# Mutating a nanobody against a Poribacteria peptidase A2 domain

The target is a peptidase A2 domain-containing protein from a Poribacteria bacterium.

Target sequence: MLTFRYSRGEYPPAPYITLEITPSGRRRKPIRRRAKLDTGASLTVIPDTLPGRWRIDSVGTATLRAYNGQKSRRPVYVVDVIIGSKRFQDVSVTVAPRRNILLGRDILNQLRITLDGPLQIIDIHDV

Starting nanobody, numbered sequentially along the chain: QVQLQESGGGSVQPGGSLTLSCAASGYTFSALGMGWFRQAPGKENEGVAAINRNGGSTTYADSVKGRFTISRDNAKDTVYLRMNSLKPEDTAIYYCASGAANGRLGGVWFYWGQGTQVTVSS

The predicted pose of the binder on its target:
């Protein structure tokens, strides 16, 4: 079990965790990133600067729906995500102009998570 | 421009076999996972089988485990569903789908085919 605190870098404070991420199929040291837990997102989103840093190309595009109902074609990349001892291989992600990862239901639905709002802590149980 | 085209549907008697095929075009087939879903009349869409991008990992719905086999041929841009020991409750429209590289039934699915009918009746 890992325990994290909500981030006060936004208001109201939001549930963030620290994870490691690396491009799939490459021998690279994973990098650490903060990731916001977002049950409203179906697909995990990474900072748009990471593909250039890793010198990786998108594997294609997908039509994705934004919160306002608009569809757009977005590039797709394939990464591995590591949370504690658990490795999620071949995770398909898209990019956005943000500093932190947005962790979507593609990963969250594979985890047992407790959000304790009054204590502003997150427990991830099976990692 | 992305197209998924199912084929191989039809009518069979209980206990029979069918193999479905899905030909993909308009994207890099070997970069994405593939899956089969089905919808029976009056029921919600149900995940049947999924396979990751390189074919190394497969998952199945409990109702088909041991009877159905998903496979893919990345040289032919085609995914297959071999269905054995078919039952009347397998009657549905079967859809091919393409999605996240890890190919999990509970994962993200970007592209869908038009479906092919499978009917199992006496």

All structures and binding effects here are computed, and only experiments could confirm them.

Step 1. Would A100F make the binder hold the target more firmly? No, far less firmly, by prediction. Ala100 in CDR3 only grazes the target's Ser92, and with phenylalanine there the complex has no reliable modelled arrangement. A large ring may not fit so close to the target's strand. The starting sequence remains the best design so far.

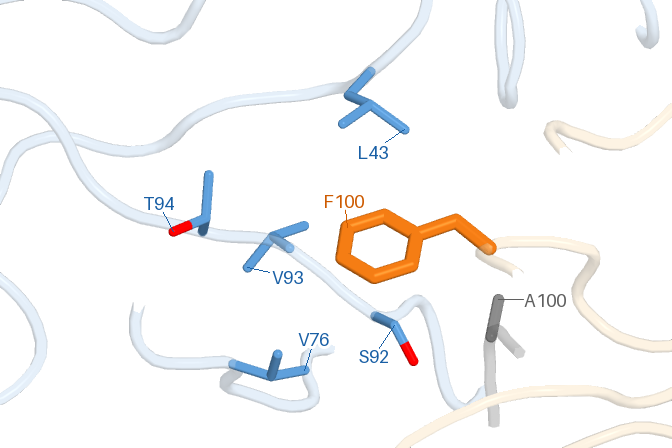
A100F near the target's Leu43, Val76 and Ser92 to Thr94, with the old side chain gray, the new one orange and target residues blue. In every panel, a dashed line is a polar contact in that particular model; the text counts only contacts that most of the models share.

Step 2. In what direction, if any, would F110I move predicted binding? Downward. Phe110 in CDR3 rests on a hydrophobic patch formed by the target's Leu43, Ala62 and Leu64. Isoleucine keeps Ala62 and reaches Val76 but loses both leucines. Elsewhere, the binder's Thr28 gains hydrogen bonds and packing with the target's Val59, while the binder's Asn102 stops packing against the target's Asp90. Isoleucine branches right beside the backbone, a shape that may suit this spot poorly.

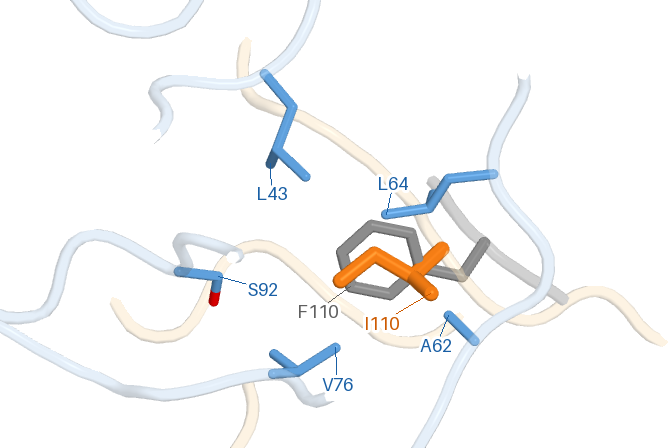
F110I with the target's Leu43, Ala62, Leu64, Val76 and Ser92.

Step 3. Is the binder expected to be worse after R53F+F110V than the best design so far? Yes, much worse. Arg53 in CDR2 forms a salt bridge with the target's Asp90, which phenylalanine cannot make, and valine offers the hydrophobic patch less surface than Phe110 does. The variant has no dependable placement on the target, and either mutation could be responsible.

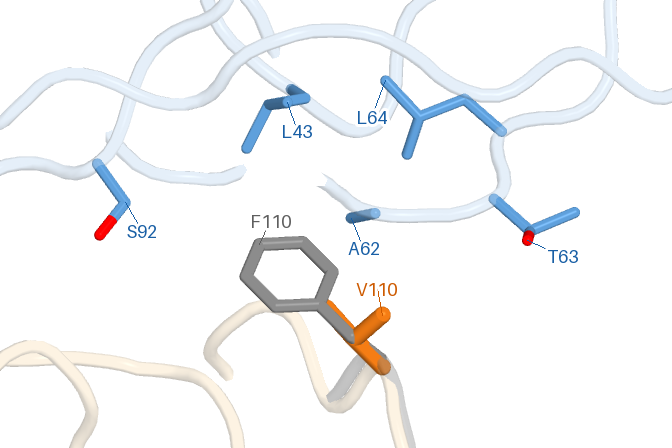
F110V, laid onto the earlier design's pose, with the target's Leu43, Ala62, Thr63, Leu64 and Ser92.

Step 4. With R104L+Y111N, would the modelled grip be firmer? No, far weaker. In CDR3, Arg104 lies against Gln110 on a target helix, while Tyr111 hydrogen-bonds to the backbone of the target's Thr61 and leans on Ala62. Both replacements are shorter and might fall short of these partners, but the mutated complex is too uncertain to show which loss matters.

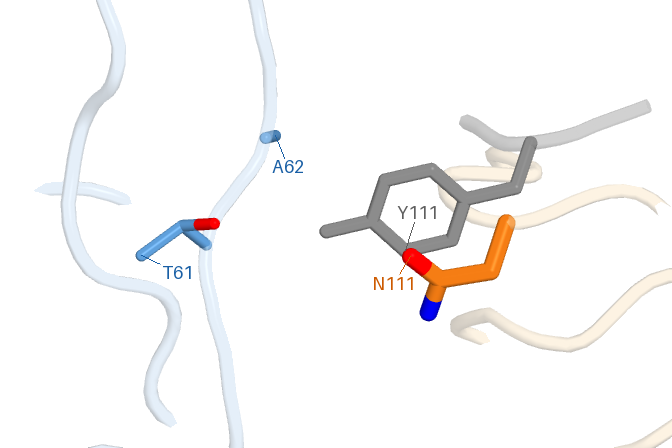
Y111N beside the target's Thr61 and Ala62.

Step 5. Which way would R104K+F110Y shift predicted binding? Steeply downward. Both CDR3 mutations look mild, yet no convincing complex emerges. Lysine keeps the charge of Arg104 but lacks its flat guanidinium end, and tyrosine adds a polar hydroxyl to a ring that sits by the target's Leu43 and Leu64. This pair alone cannot tell the two effects apart.

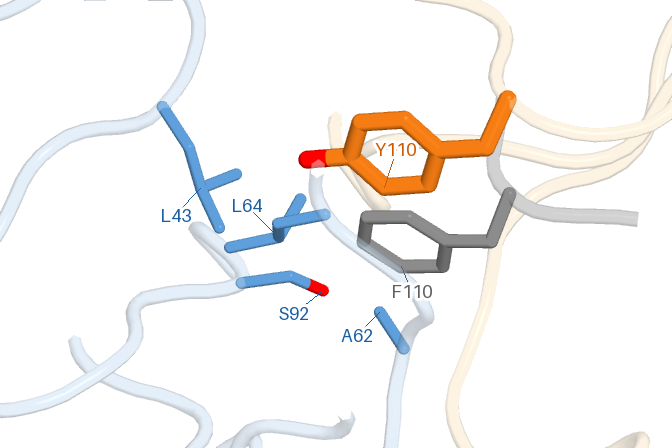
F110Y with the target's Leu43, Ala62, Leu64 and Ser92.

Step 6. Does L32I leave a worse binder than the best design so far? Yes, a far worse one in the prediction. Leu32 in CDR1 has no lasting contact with the target, and the isoleucine variant cannot be placed with confidence, so contacts do not explain the drop. Moving the branch closer to the backbone may disturb the loop's shape.

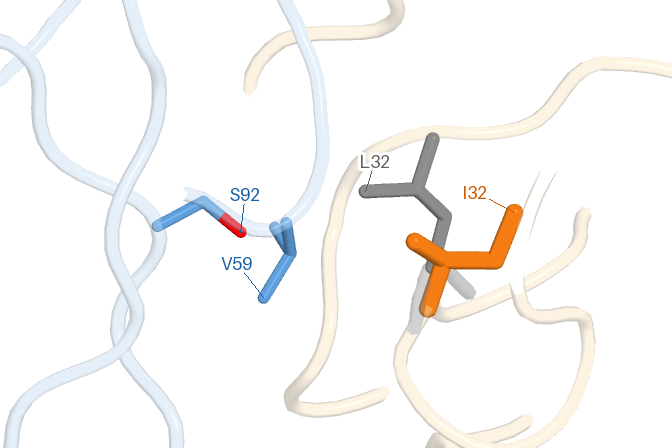
L32I near the target's Val59 and Ser92.

Step 7. Would the binder be expected to hold on more tightly with A31I? No, much less tightly. The methyl group of Ala31 in CDR1 sits against Val59 on a target strand. Isoleucine might seem a natural partner for valine, but it yields no trustworthy complex, which suggests there is little room here.

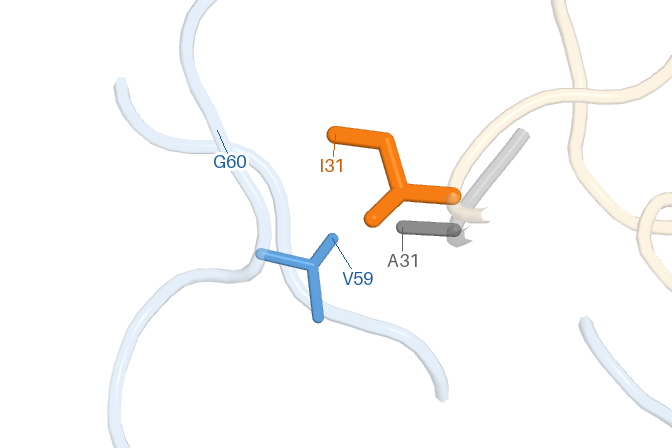
A31I beside the target's Val59 and Gly60.

Step 8. Where would T28W+R104T take predicted binding? Downward. In CDR1, Trp28 presses against the target's Val59, which threonine only brushes. In CDR3, the short Thr104 gives up arginine's contact with the target's Gln110. The binder's Val108 and Phe110 pick up the target's Ser42 and Ser92 respectively, though Phe110 leaves Leu64. The lost helix contact may outweigh the gains, but neither mutation is tested alone.

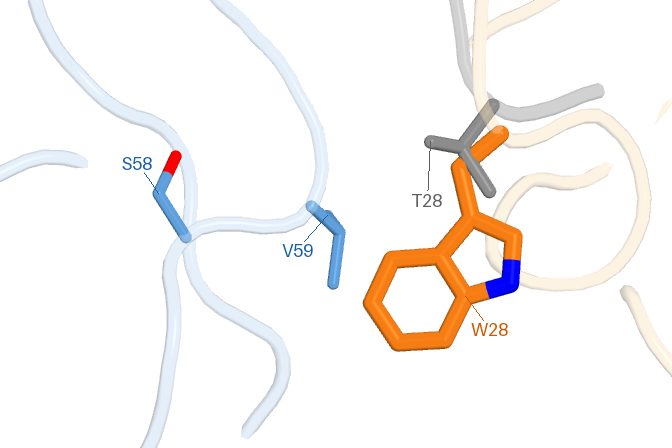
T28W beside the target's Ser58 and Val59.

Step 9. Is the binder worse with R104K alone than the best design so far? Yes, it is predicted to bind worse. Lysine hardly reaches the target's Gln110, and a new contact between the binder's Phe110 and the target's Ser92 does not make up the difference. Since the charge is unchanged, arginine's broad, flat end is probably what helps. The drop is smaller than in step 5, suggesting that F110Y adds harm there.

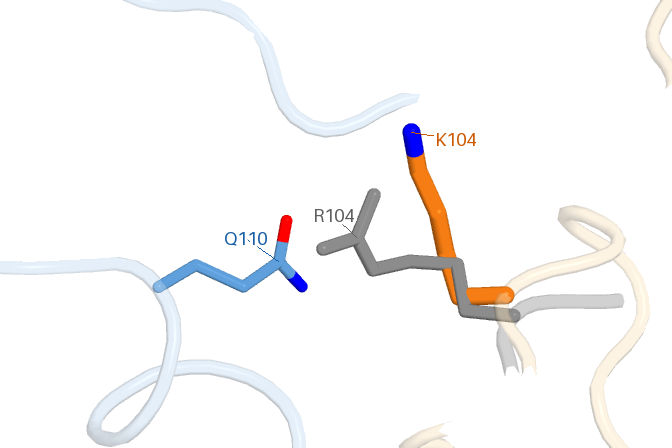
R104K beside the target's Gln110.

Step 10. Would L32S+F110D give a firmer hold in the model? No, a far weaker one, with no well-defined complex. Aspartate brings a negative charge to the spot where Phe110 meets the target's Leu43, Ala62 and Leu64, and burying a charge among such groups is usually costly. Serine also removes the bulk of Leu32 from CDR1, so the blame cannot be assigned to one mutation.

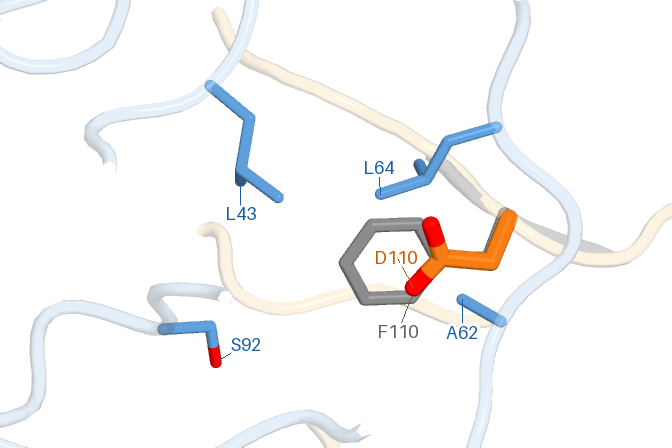
F110D, laid onto the earlier design's pose, with the target's Leu43, Ala62, Leu64 and Ser92.

Step 11. In what direction would R53Y move computed binding? Sharply downward. Tyrosine can donate a hydrogen bond, but it has no positive charge to replace the salt bridge from Arg53 to the target's Asp90. The variant finds no reliable position on the target, pointing to that charge pair as an anchor. The starting sequence is still the best design so far.

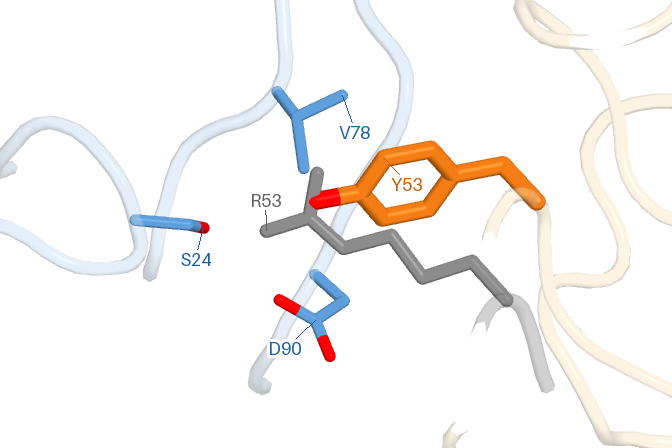
R53Y with the target's Ser24, Val78 and Asp90.

Step 12. Is the binder worse after A31G than the best design so far? No, it is predicted to bind better. Gly31 only skims the target's Val59 and Val78, but its CDR1 neighbors engage: Thr28 forms a backbone-to-backbone hydrogen bond with Val59, and both Thr28 and Leu32 pack against that residue. Removing the methyl group seems to let the loop settle onto the strand, which fits the result for isoleucine in step 7. A31G is carried forward.

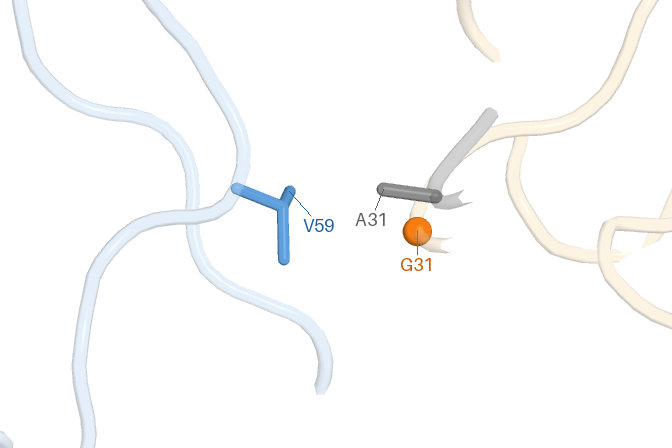
A31G beside the target's Val59.

Step 13. Would adding R53E strengthen the predicted hold? No, it weakens it greatly. In the best design so far, Arg53 lies against the target's Val78 and Asp90 as well as forming the salt bridge. Glutamate reverses the charge and would be expected to repel Asp90, and no credible complex remains.

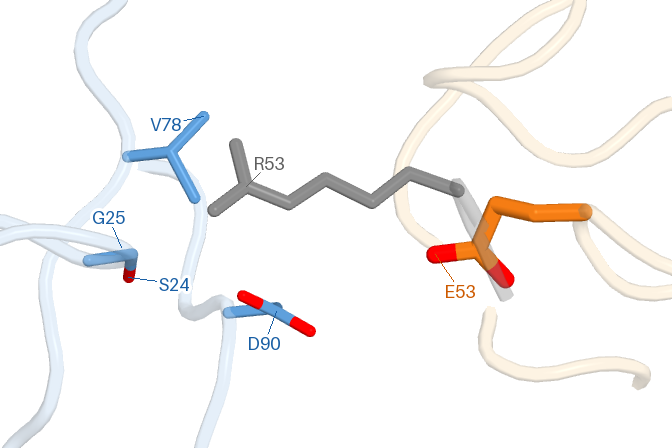
R53E with the target's Ser24, Gly25, Val78 and Asp90.

Step 14. Which way would R53K move predicted binding? Downward. Lysine preserves the salt bridge and the packing with the target's Asp90 but loses Val78, and the backbone hydrogen bond from the binder's Gly99 to the target's Ser92 disappears. The decline is milder than with tyrosine or glutamate, so positive charge appears to do much of the work, with arginine's shape adding to it.

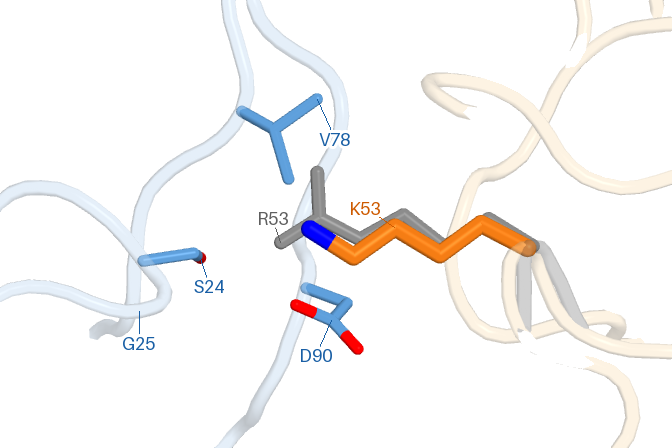
R53K with the target's Ser24, Gly25, Val78 and Asp90.

Step 15. Does A100P+R104Y make a worse binder than the best design so far? No, a far better one by prediction. Pro100 grazes the target's Ser92 as alanine does, and Tyr104 takes over arginine's place against the target's Gln110. The binder's Asn102 gains a hydrogen bond to the backbone of the target's Asp90, although Arg53 loses its packing there, and the binder's Tyr111 trades packing on the target's Thr61 for a hydrogen bond. Proline may stiffen CDR3 and tyrosine may offer the helix a good flat face, but their contributions cannot be separated. Both are carried forward.

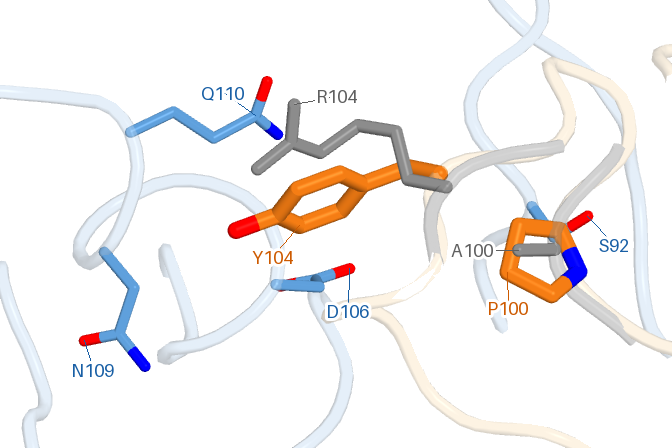
A100P+R104Y with the target's Ser92, Asp106, Asn109 and Gln110.

Step 16. Would the binder be expected to grip more firmly with Y27S? No, far less firmly. Tyr27 in CDR1 has only a glancing contact with the target's Val59, and serine has no steady one. The binder's Thr28 gains the target's Gly60, but Leu32 leaves the target's Val59, and the binder's Gly99 and Tyr111 lose hydrogen bonds to the target's Ser92 and Thr61. Such scattered losses suggest that the ring supports the binder's own loops.

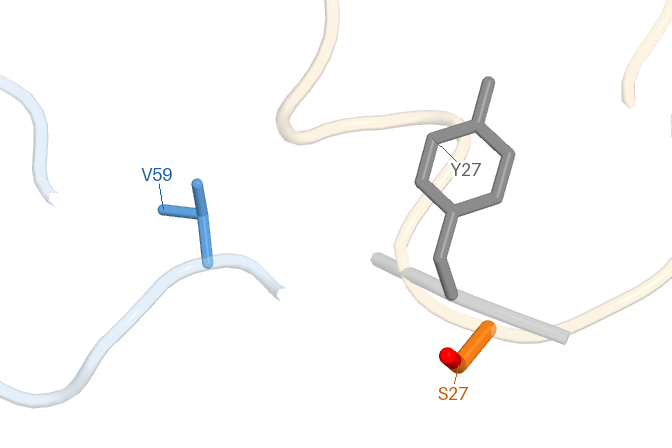
Y27S near the target's Val59.

Step 17. In what direction would N54S+Y104Q send modelled binding? Downward. Position 54 in CDR2 makes no steady target contact with either residue. Gln104 leaves the target's Gln110 for Asp106, packing against it and hydrogen-bonding to its backbone. Meanwhile the binder's Thr28 loses packing on the target's Val59, and the binder's Gly99 and Asn102 each lose a hydrogen bond, to the target's Ser92 and Asp90. Losing the ring is the likelier cause, though N54S cannot be excluded.

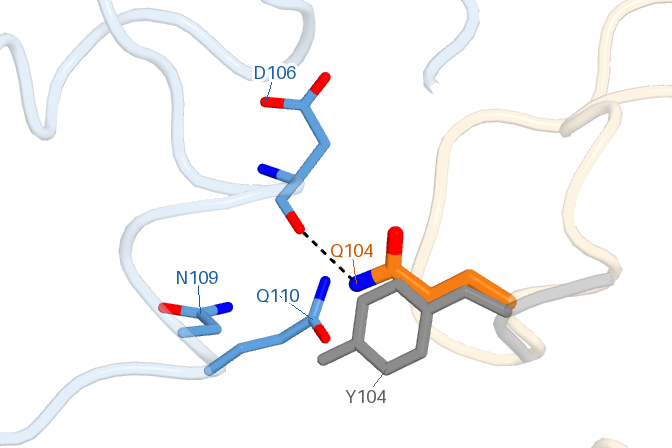
Y104Q with the target's Asp106, Asn109 and Gln110.

Step 18. Is the binder worse after F110L than the best design so far? No, it is predicted to bind better. By now Phe110 touches the target's Leu43, Ala62, Val76 and Ser92. Leucine keeps only Ala62, and the binder's Tyr111 loses a hydrogen bond to the target's Thr61, so the contacts do not explain the gain. Leucine may fit more easily while staying hydrophobic, though its contrast with isoleucine in step 2 could also reflect the intervening mutations. F110L is kept.

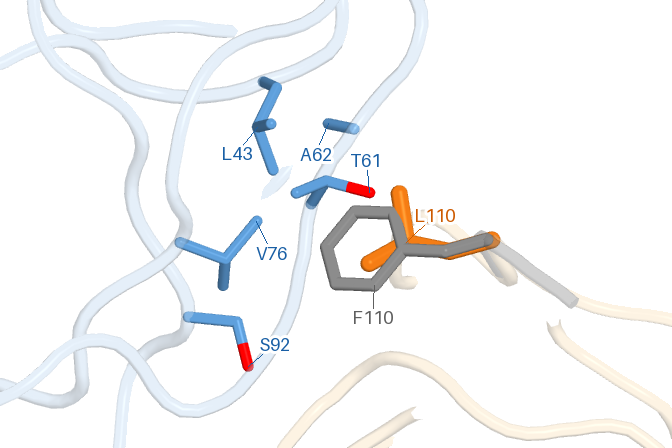
F110L with the target's Leu43, Thr61, Ala62, Val76 and Ser92.

The best design overall carries A31G+A100P+R104Y+F110L. It is predicted to bind far better than the starting nanobody, with a confidently modelled interface.

Final sequence: QVQLQESGGGSVQPGGSLTLSCAASGYTFSGLGMGWFRQAPGKENEGVAAINRNGGSTTYADSVKGRFTISRDNAKDTVYLRMNSLKPEDTAIYYCASGPANGYLGGVWLYWGQGTQVTVSS

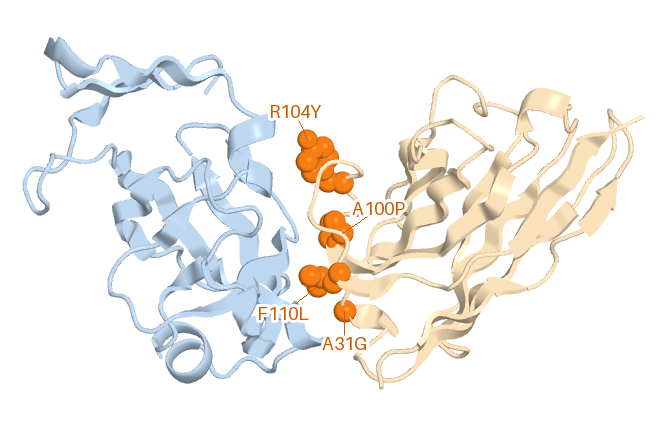
The final complex, with the target pale blue, the binder pale orange and side chains that differ from the start as orange spheres.

What does this target want from a binder? The predictions favor close backbone contact, anchored by a salt bridge. Arginine at binder position 53 pairs with the target's Asp90 and covers Val78, while the binder's Gly99, Ala101 and Asn102 hydrogen-bond to the target's Gln89, Asp90 and Ser92 stretch. At the target's Val59, glycine at binder position 31 appears to let Thr28 and Leu32 come close, probably with support from Tyr27.

In the rest of CDR3, the predictions favor proline at 100 together with tyrosine at 104, facing the target's Gln110. The binder's Val108 covers the target's Ser42 and Leu43, a hydrophobic residue at 110, preferably leucine, meets the target's Ala62, and the binder's Tyr111 bonds to the backbone of the target's Thr61.

They disfavor bulky side chains at binder positions 31 and 100, loss of the positive charge at 53, and isoleucine at 32 or 110. Polar residues at 110 and short ones at 104 also fare poorly, though only in paired mutations. Even residues with little target contact, such as the binder's Tyr27, deserve caution before they are replaced.